# Side-chain swaps in a minibinder against ArsD

The target was the arsenite efflux transporter metallochaperone ArsD, from an unclassified Fusobacterium.

Target sequence: MKKISIFEPPLSNATGGCGVIVNPELLRITGIISALRNKGIEAERYNYVIDFKKFEENSIVKDFIEKNGVEKLPLVLVEDKIVKAGGYPTKEEILEWLGVSEEF

Starting binder sequence: GYLDELERYYRELLRLVKELGMPSSIAKMDRFYRKFKKRAEDDEGLAKGLIELFKRMIAELEYLLRRRRRRRRRRRRR

Backbone model:
Amino acid sequence: MKKISIFEPPLSNATGGCGVIVNPELLRITGIISALRNKGIEAERYNYVIDFKKFEENSIVKDFIEKNGVEKLPLVLVEDKIVKAGGYPTKEEILEWLGVSEEF
Amino acid sequence: GYLDELERYYRELLRLVKELGMPSSIAKMDRFYRKFKKRAEDDEGLAKGLIELFKRMIAELEYLLRRRRRRRRRRRRR
């Protein structure tokens, strides 16, 4: 089964210096990841602040950030291949990339 | 239950936001929380999602606070 990984930006507003980012997209992706995990699909989320070591140890992600900046996160990988940058995936995109039926 | 747990995490998040000096976010956070808490009263999956989201935010803010405290301690020699 293919693995999906989402490398996410800080949840605090680094550019404004003023607080946390709250939006429905963060809630939506949380539900999608939970549903994938309930089906036994490997789905990972890494936070740039807490999980920085995961960003460093993945050369694809490290190179992406060096070239494009943190502002171009979230970065979505399937196995070791970038499939989306700059936005969270939809359920439909994930099902297509993983080749999974729409049972969720 | 989940609504009580959700309220506890939201209060902790607000406390950290204030401690880190980010109070300008509070109005926006309150609008978000009020909207989705009402929906979560009838949707256990949504309540669990909100709890997970707030736990992620809390973890990031706690990390930032601990890092700030460690830098201040290391700057002072013993």

All structures and binding effects were computed rather than measured, and may be mistaken.

## V17A/A59V

Binder V17, in helix 1, grazed target V20, while A59, in helix 3, grazed target I50. Checked in silico, V17A/A59V looked like a downgrade. V59 packed against target I50, but A17 made no stable contact, and the binder shifted, loosening its hold on target G19 and V22. Neither swap could be blamed individually.

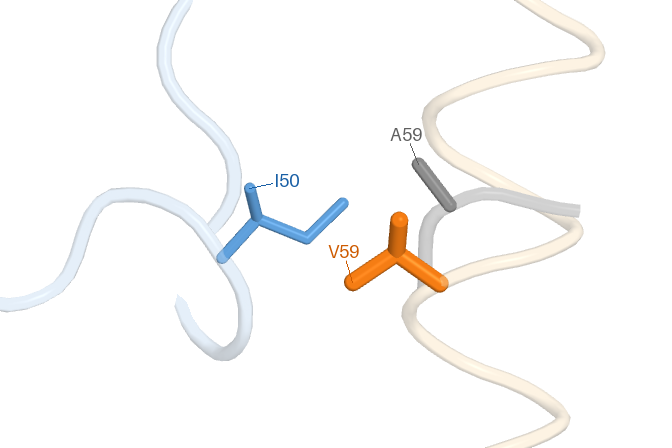
A59V beside target I50, with the old side chain in gray, the new in orange and target residues in blue. Only one of the repeated predictions is pictured each time, with dashes for its possible hydrogen bonds; only those that persist from model to model count as bonds in the text.

## E60W

Binder E60, in helix 3, lay against target P10, L11 and V49, hydrogen-bonding to S12, N47 and the backbone of L11 and S12. Placed in the working design, E60W shifted predicted binding very unfavorably. Tryptophan still touched target L11 and V49, but the hydrogen bonds disappeared and the binder moved. Its bulk probably could not replace that polar anchoring.

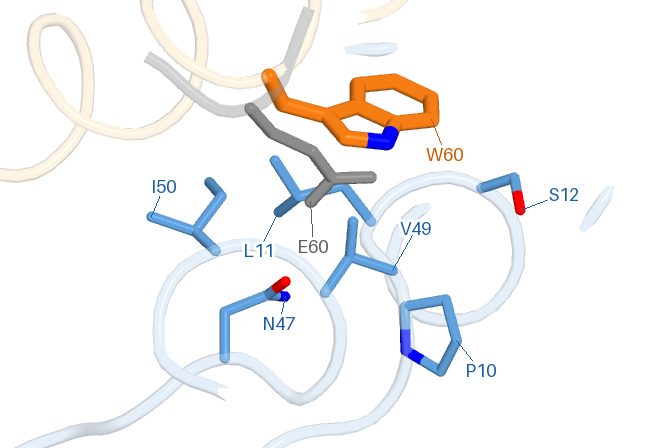
E60W among target P10, L11, S12, N47 and V49.

## R56Q/A59V

Binder R56, in helix 3, rested on target R45, near the positive charges of both R45 and R37; A59 only brushed target I50. When introduced into this binder, R56Q/A59V impaired predicted binding. Both new residues packed on target I50, while helix 2 lost contacts with target G19, N23 and P24. Any relief of charge repulsion was apparently outweighed.

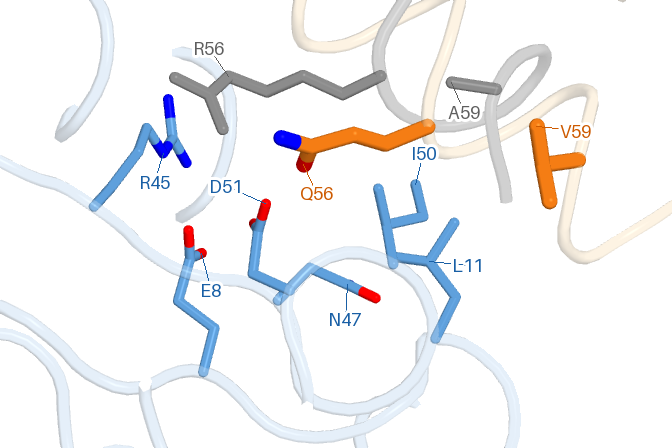
R56Q/A59V near target R45, I50 and D51.

## E60L

This design replaced binder E60, the hydrogen-bonding partner of target L11, S12 and N47, with leucine. Modelled binding suffered greatly. L60 packed on target L11 and I50, but its side chain could form no hydrogen bonds. As with tryptophan, hydrophobic contact alone seemed insufficient here.

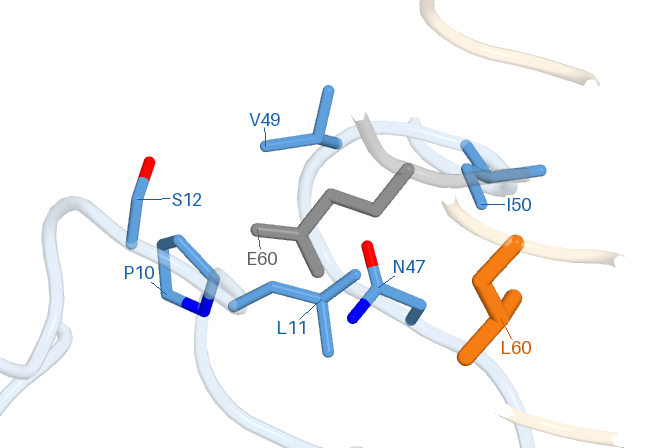
E60L near target L11, S12, N47 and I50.

## F32H/L46F

Binder F32, in helix 2, covered target V22, N23 and P24, and L46, in helix 3, met target L27. When F32H/L46F was introduced, predicted binding was greatly weakened. F46 stayed on target L27, but H32 moved to target I21 and V22, and binder F36 left target P24 as the pose changed. Either swap, or both, could have been responsible.

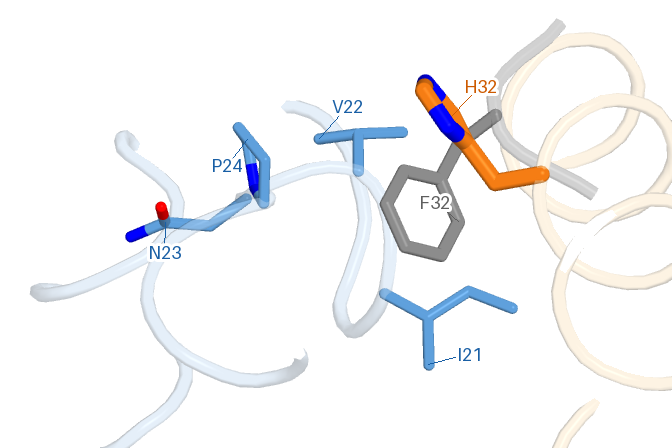
F32H beside target I21, V22, N23 and P24.

## A59L

Binder A59, marginally in contact with target I50, became leucine. In silico, the swap looked like a step backward. Leucine gained no firmer hold on target I50, and binder L64 lost target V49. Together with the valine-containing designs, this suggested that hydrophobic bulk alone was unhelpful at position 59.

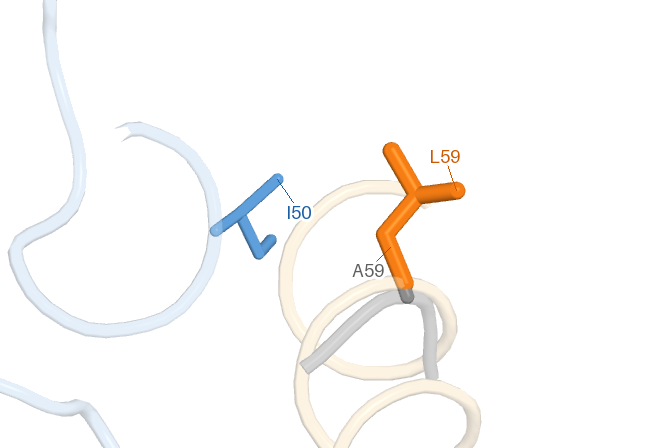
A59L beside target I50.

## F36Y

Binder F36, in helix 2, packed against target P24 and L27. Placed in the working design, F36Y left predicted binding about where it was and was not retained. Tyrosine kept the same partners, suggesting that the ring did the work and the hydroxyl added little.

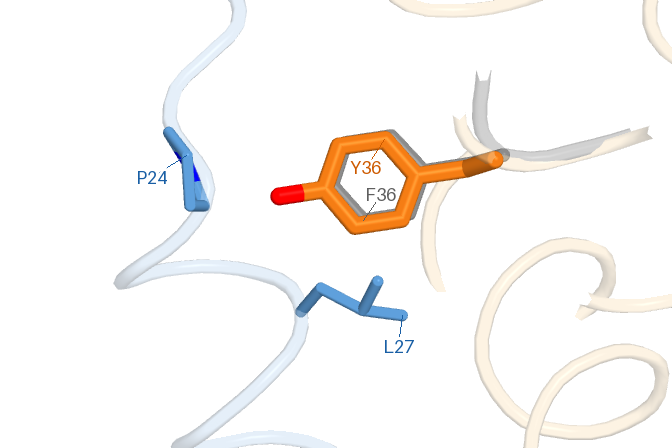
F36Y against target P24 and L27.

## F32D

Aspartate replaced the binder F32 ring that lay across target V22, N23 and P24. The swap had no appreciable effect on computed binding and was set aside. The binder repositioned: D32 hydrogen-bonded to the backbone of target I21 and V22, and binder Y10 and L13 reached target I21. These gains may have offset the packing lost at target P24.

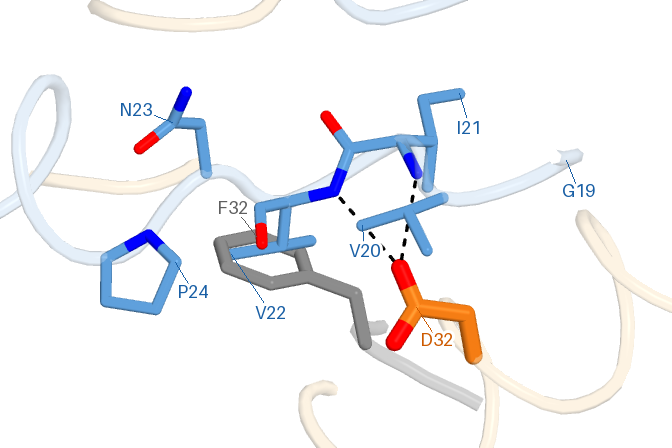
F32D along the target stretch from G19 to P24.

## R56L

Binder R56, which sat on target R45 and near target R37, became leucine. Predicted binding improved, and R56L entered the working design. Leucine preserved the packing on target R45 while removing the like charge, a plausible source of the gain. Glutamine had also removed the charge, but it had lost that packing and been accompanied by A59V.

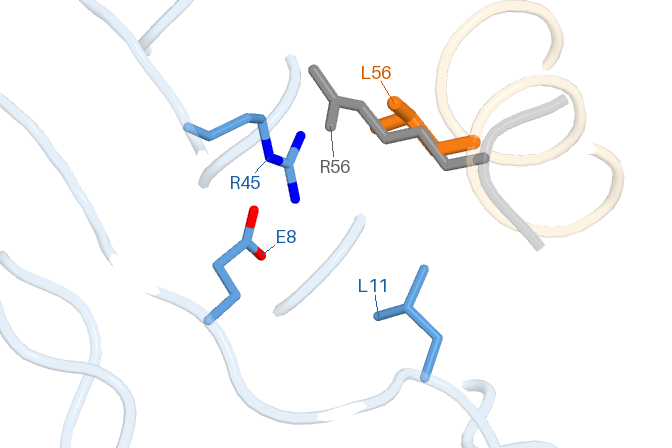
R56L near target E8, L11 and R45.

## A59R/E60Y

Binder A59 skimmed target I50, while E60 supplied the hydrogen bonds around target L11, S12 and N47. When A59R/E60Y was introduced into the working design, predicted binding was improved, and both swaps were carried forward. R59 packed on target I50 and formed a salt bridge with target D51. Y60 packed across target P10, L11, S12, N47, V49 and I50 and, unlike tryptophan or leucine, kept hydrogen bonds to L11 and S12. Tyrosine's combination of ring and hydroxyl probably suited this partly polar site, although neither swap was tested alone.

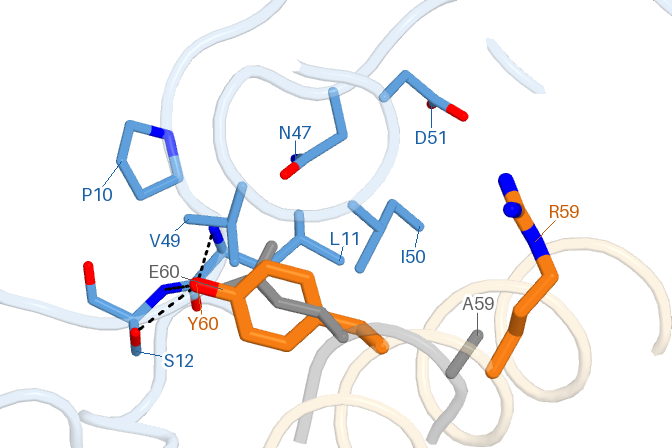
A59R/E60Y among target L11, S12, N47, V49, I50 and D51.

## Y63V

Binder Y63, further along helix 3, now leaned on target V49 and I50. Checked in silico, Y63V looked like an upgrade, and it joined the working design. Valine touched only target V49, while binder L56 reached target I50 and binder Y60 reached target V20, giving up its bond to the target S12 backbone. The smaller side chain may have let the helix settle differently, though the contacts did not clearly explain the gain.

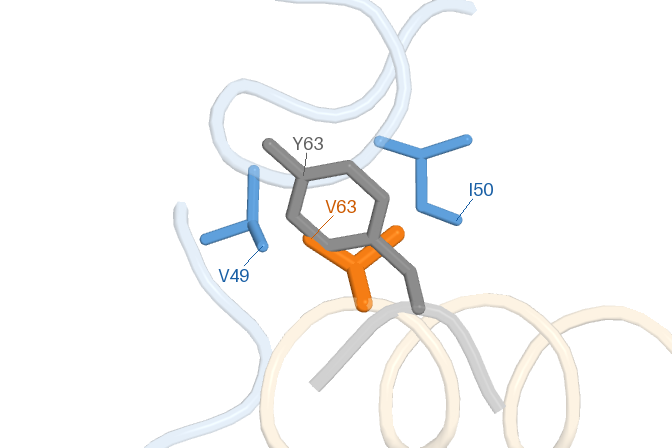
Y63V beside target V49 and I50.

## F36Y

Binder F36, still against target P24 and L27, was exchanged for tyrosine in the updated working design. Predicted binding stayed roughly level, so phenylalanine remained. The partners were again unchanged, implying that either ring could serve.

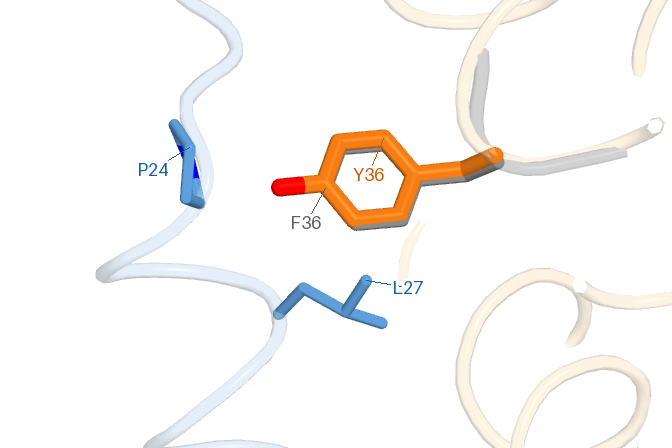
F36Y next to target P24 and L27.

## F32I

Binder F32 by now spanned target V22, N23, P24 and L27. When introduced into this binder, F32I impaired modelled binding. Isoleucine contacted target I21 and V22, the pose shifted, and binder S25 lost its hydrogen bond to the target V20 backbone. Every replacement of F32 had come with a move toward target I21, but isoleucine lacked the backbone hydrogen bonds that may have compensated with aspartate.

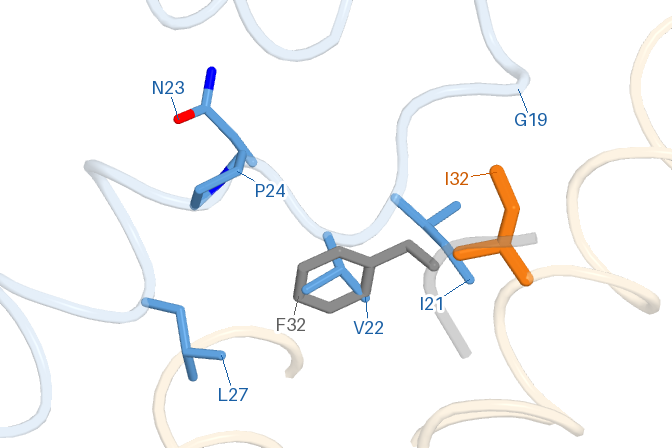
F32I near target I21, V22, P24 and L27.

## V17I/G49A

Binder V17 made glancing contact with target V20, as did binder G49, in helix 3, with target L27 and T30. With V17I/G49A, predicted binding was largely unaffected, and the pair was dropped. I17 packed on target V20, while A49 remained marginal. Binder Y60 regained target S12 but lost V20, and binder F32 lost target P24, so gains and losses may have cancelled.

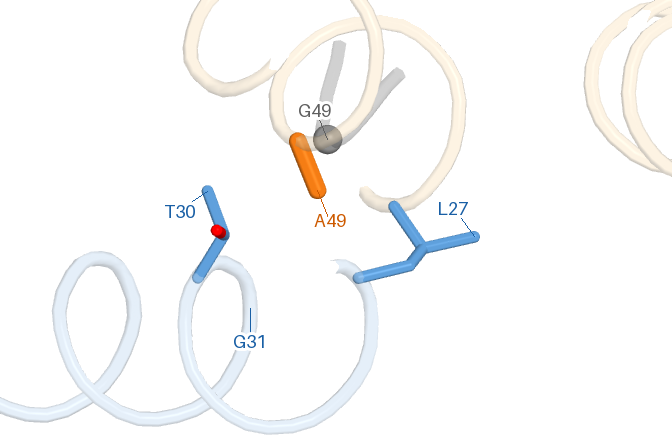
G49A near target L27, T30 and G31.

## R11K

Binder R11, in helix 1, had no lasting contact with the target. When R11K was introduced, computed binding was left essentially unchanged, and arginine was kept. Lysine likewise stayed clear of the target, so this conservative swap presumably had little to influence.

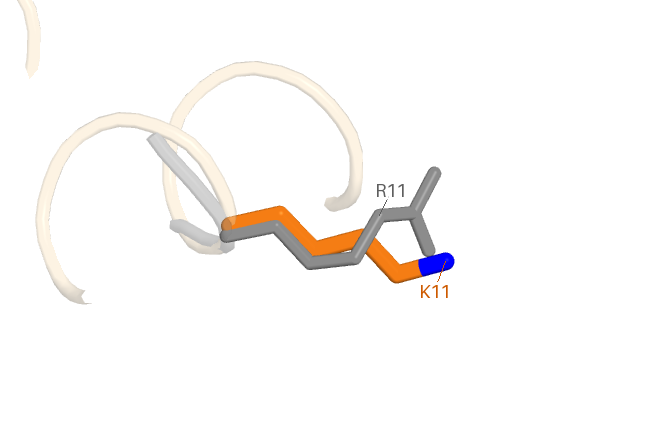
R11K, with no target residue close enough to be drawn.

## M22F

Binder M22, in the loop before helix 2, lay on target G19. In silico, M22F looked like a wash and was not adopted. Phenylalanine added contact with target C18, but binder R59 lost target I50 and its salt bridge to D51, possibly cancelling the benefit.

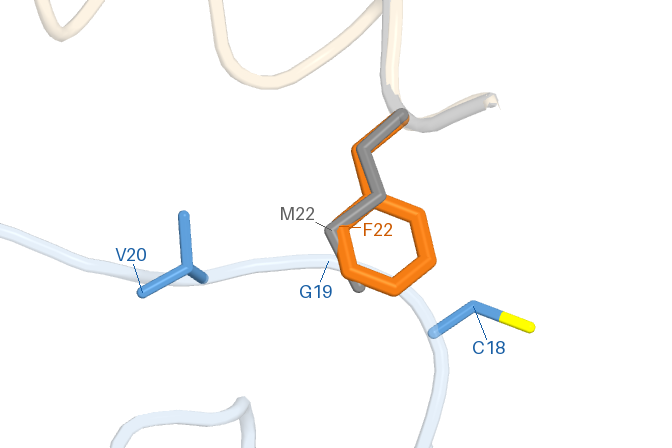
M22F beside target C18, G19 and V20.

## The resulting design

The best design carried R56L/A59R/E60Y/Y63V, all in helix 3. It was predicted to bind far better than the starting design, with a confidently modelled interface.

Final binder sequence: GYLDELERYYRELLRLVKELGMPSSIAKMDRFYRKFKKRAEDDEGLAKGLIELFKLMIRYLEVLLRRRRRRRRRRRRR

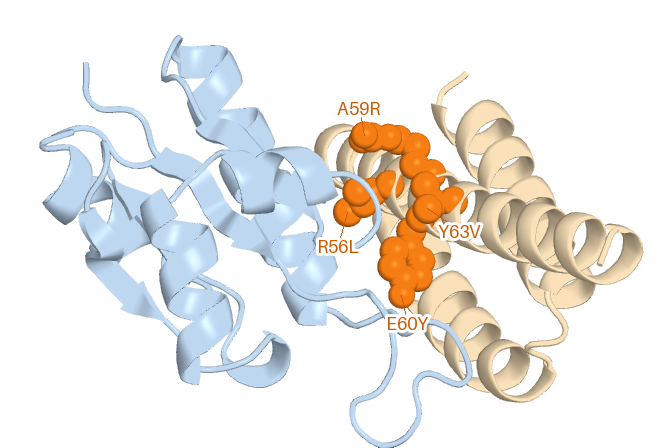
The final complex, with the target in pale blue, the binder in pale orange and the side chains that differ from the start as orange spheres.

## What ArsD asked of a binder

The predictions favored a mainly hydrophobic face with a few well-placed polar groups. Binder F32 and an aromatic residue at 36 covered the region around target P24, while L46, L50 and L53 gathered on target L27. Binder M29, M57 and L61 packed along target V20 and V22, and S25 bonded to the V20 backbone. Of these, only positions 32, 36 and 46 were varied.

In helix 3, the models preferred leucine at 56 against target R45, and the compact valine at 63 against target V49. They also favored arginine at 59, facing target D51, together with tyrosine at 60, which combined broad packing with a hydrogen bond to the target L11 backbone.

The predictions argued against a positive charge at 56, hydrophobic enlargement alone at 59, isoleucine at 32 and, most strongly, side chains at 60 that gave up the hydrogen bonds to the target loop containing L11 and S12.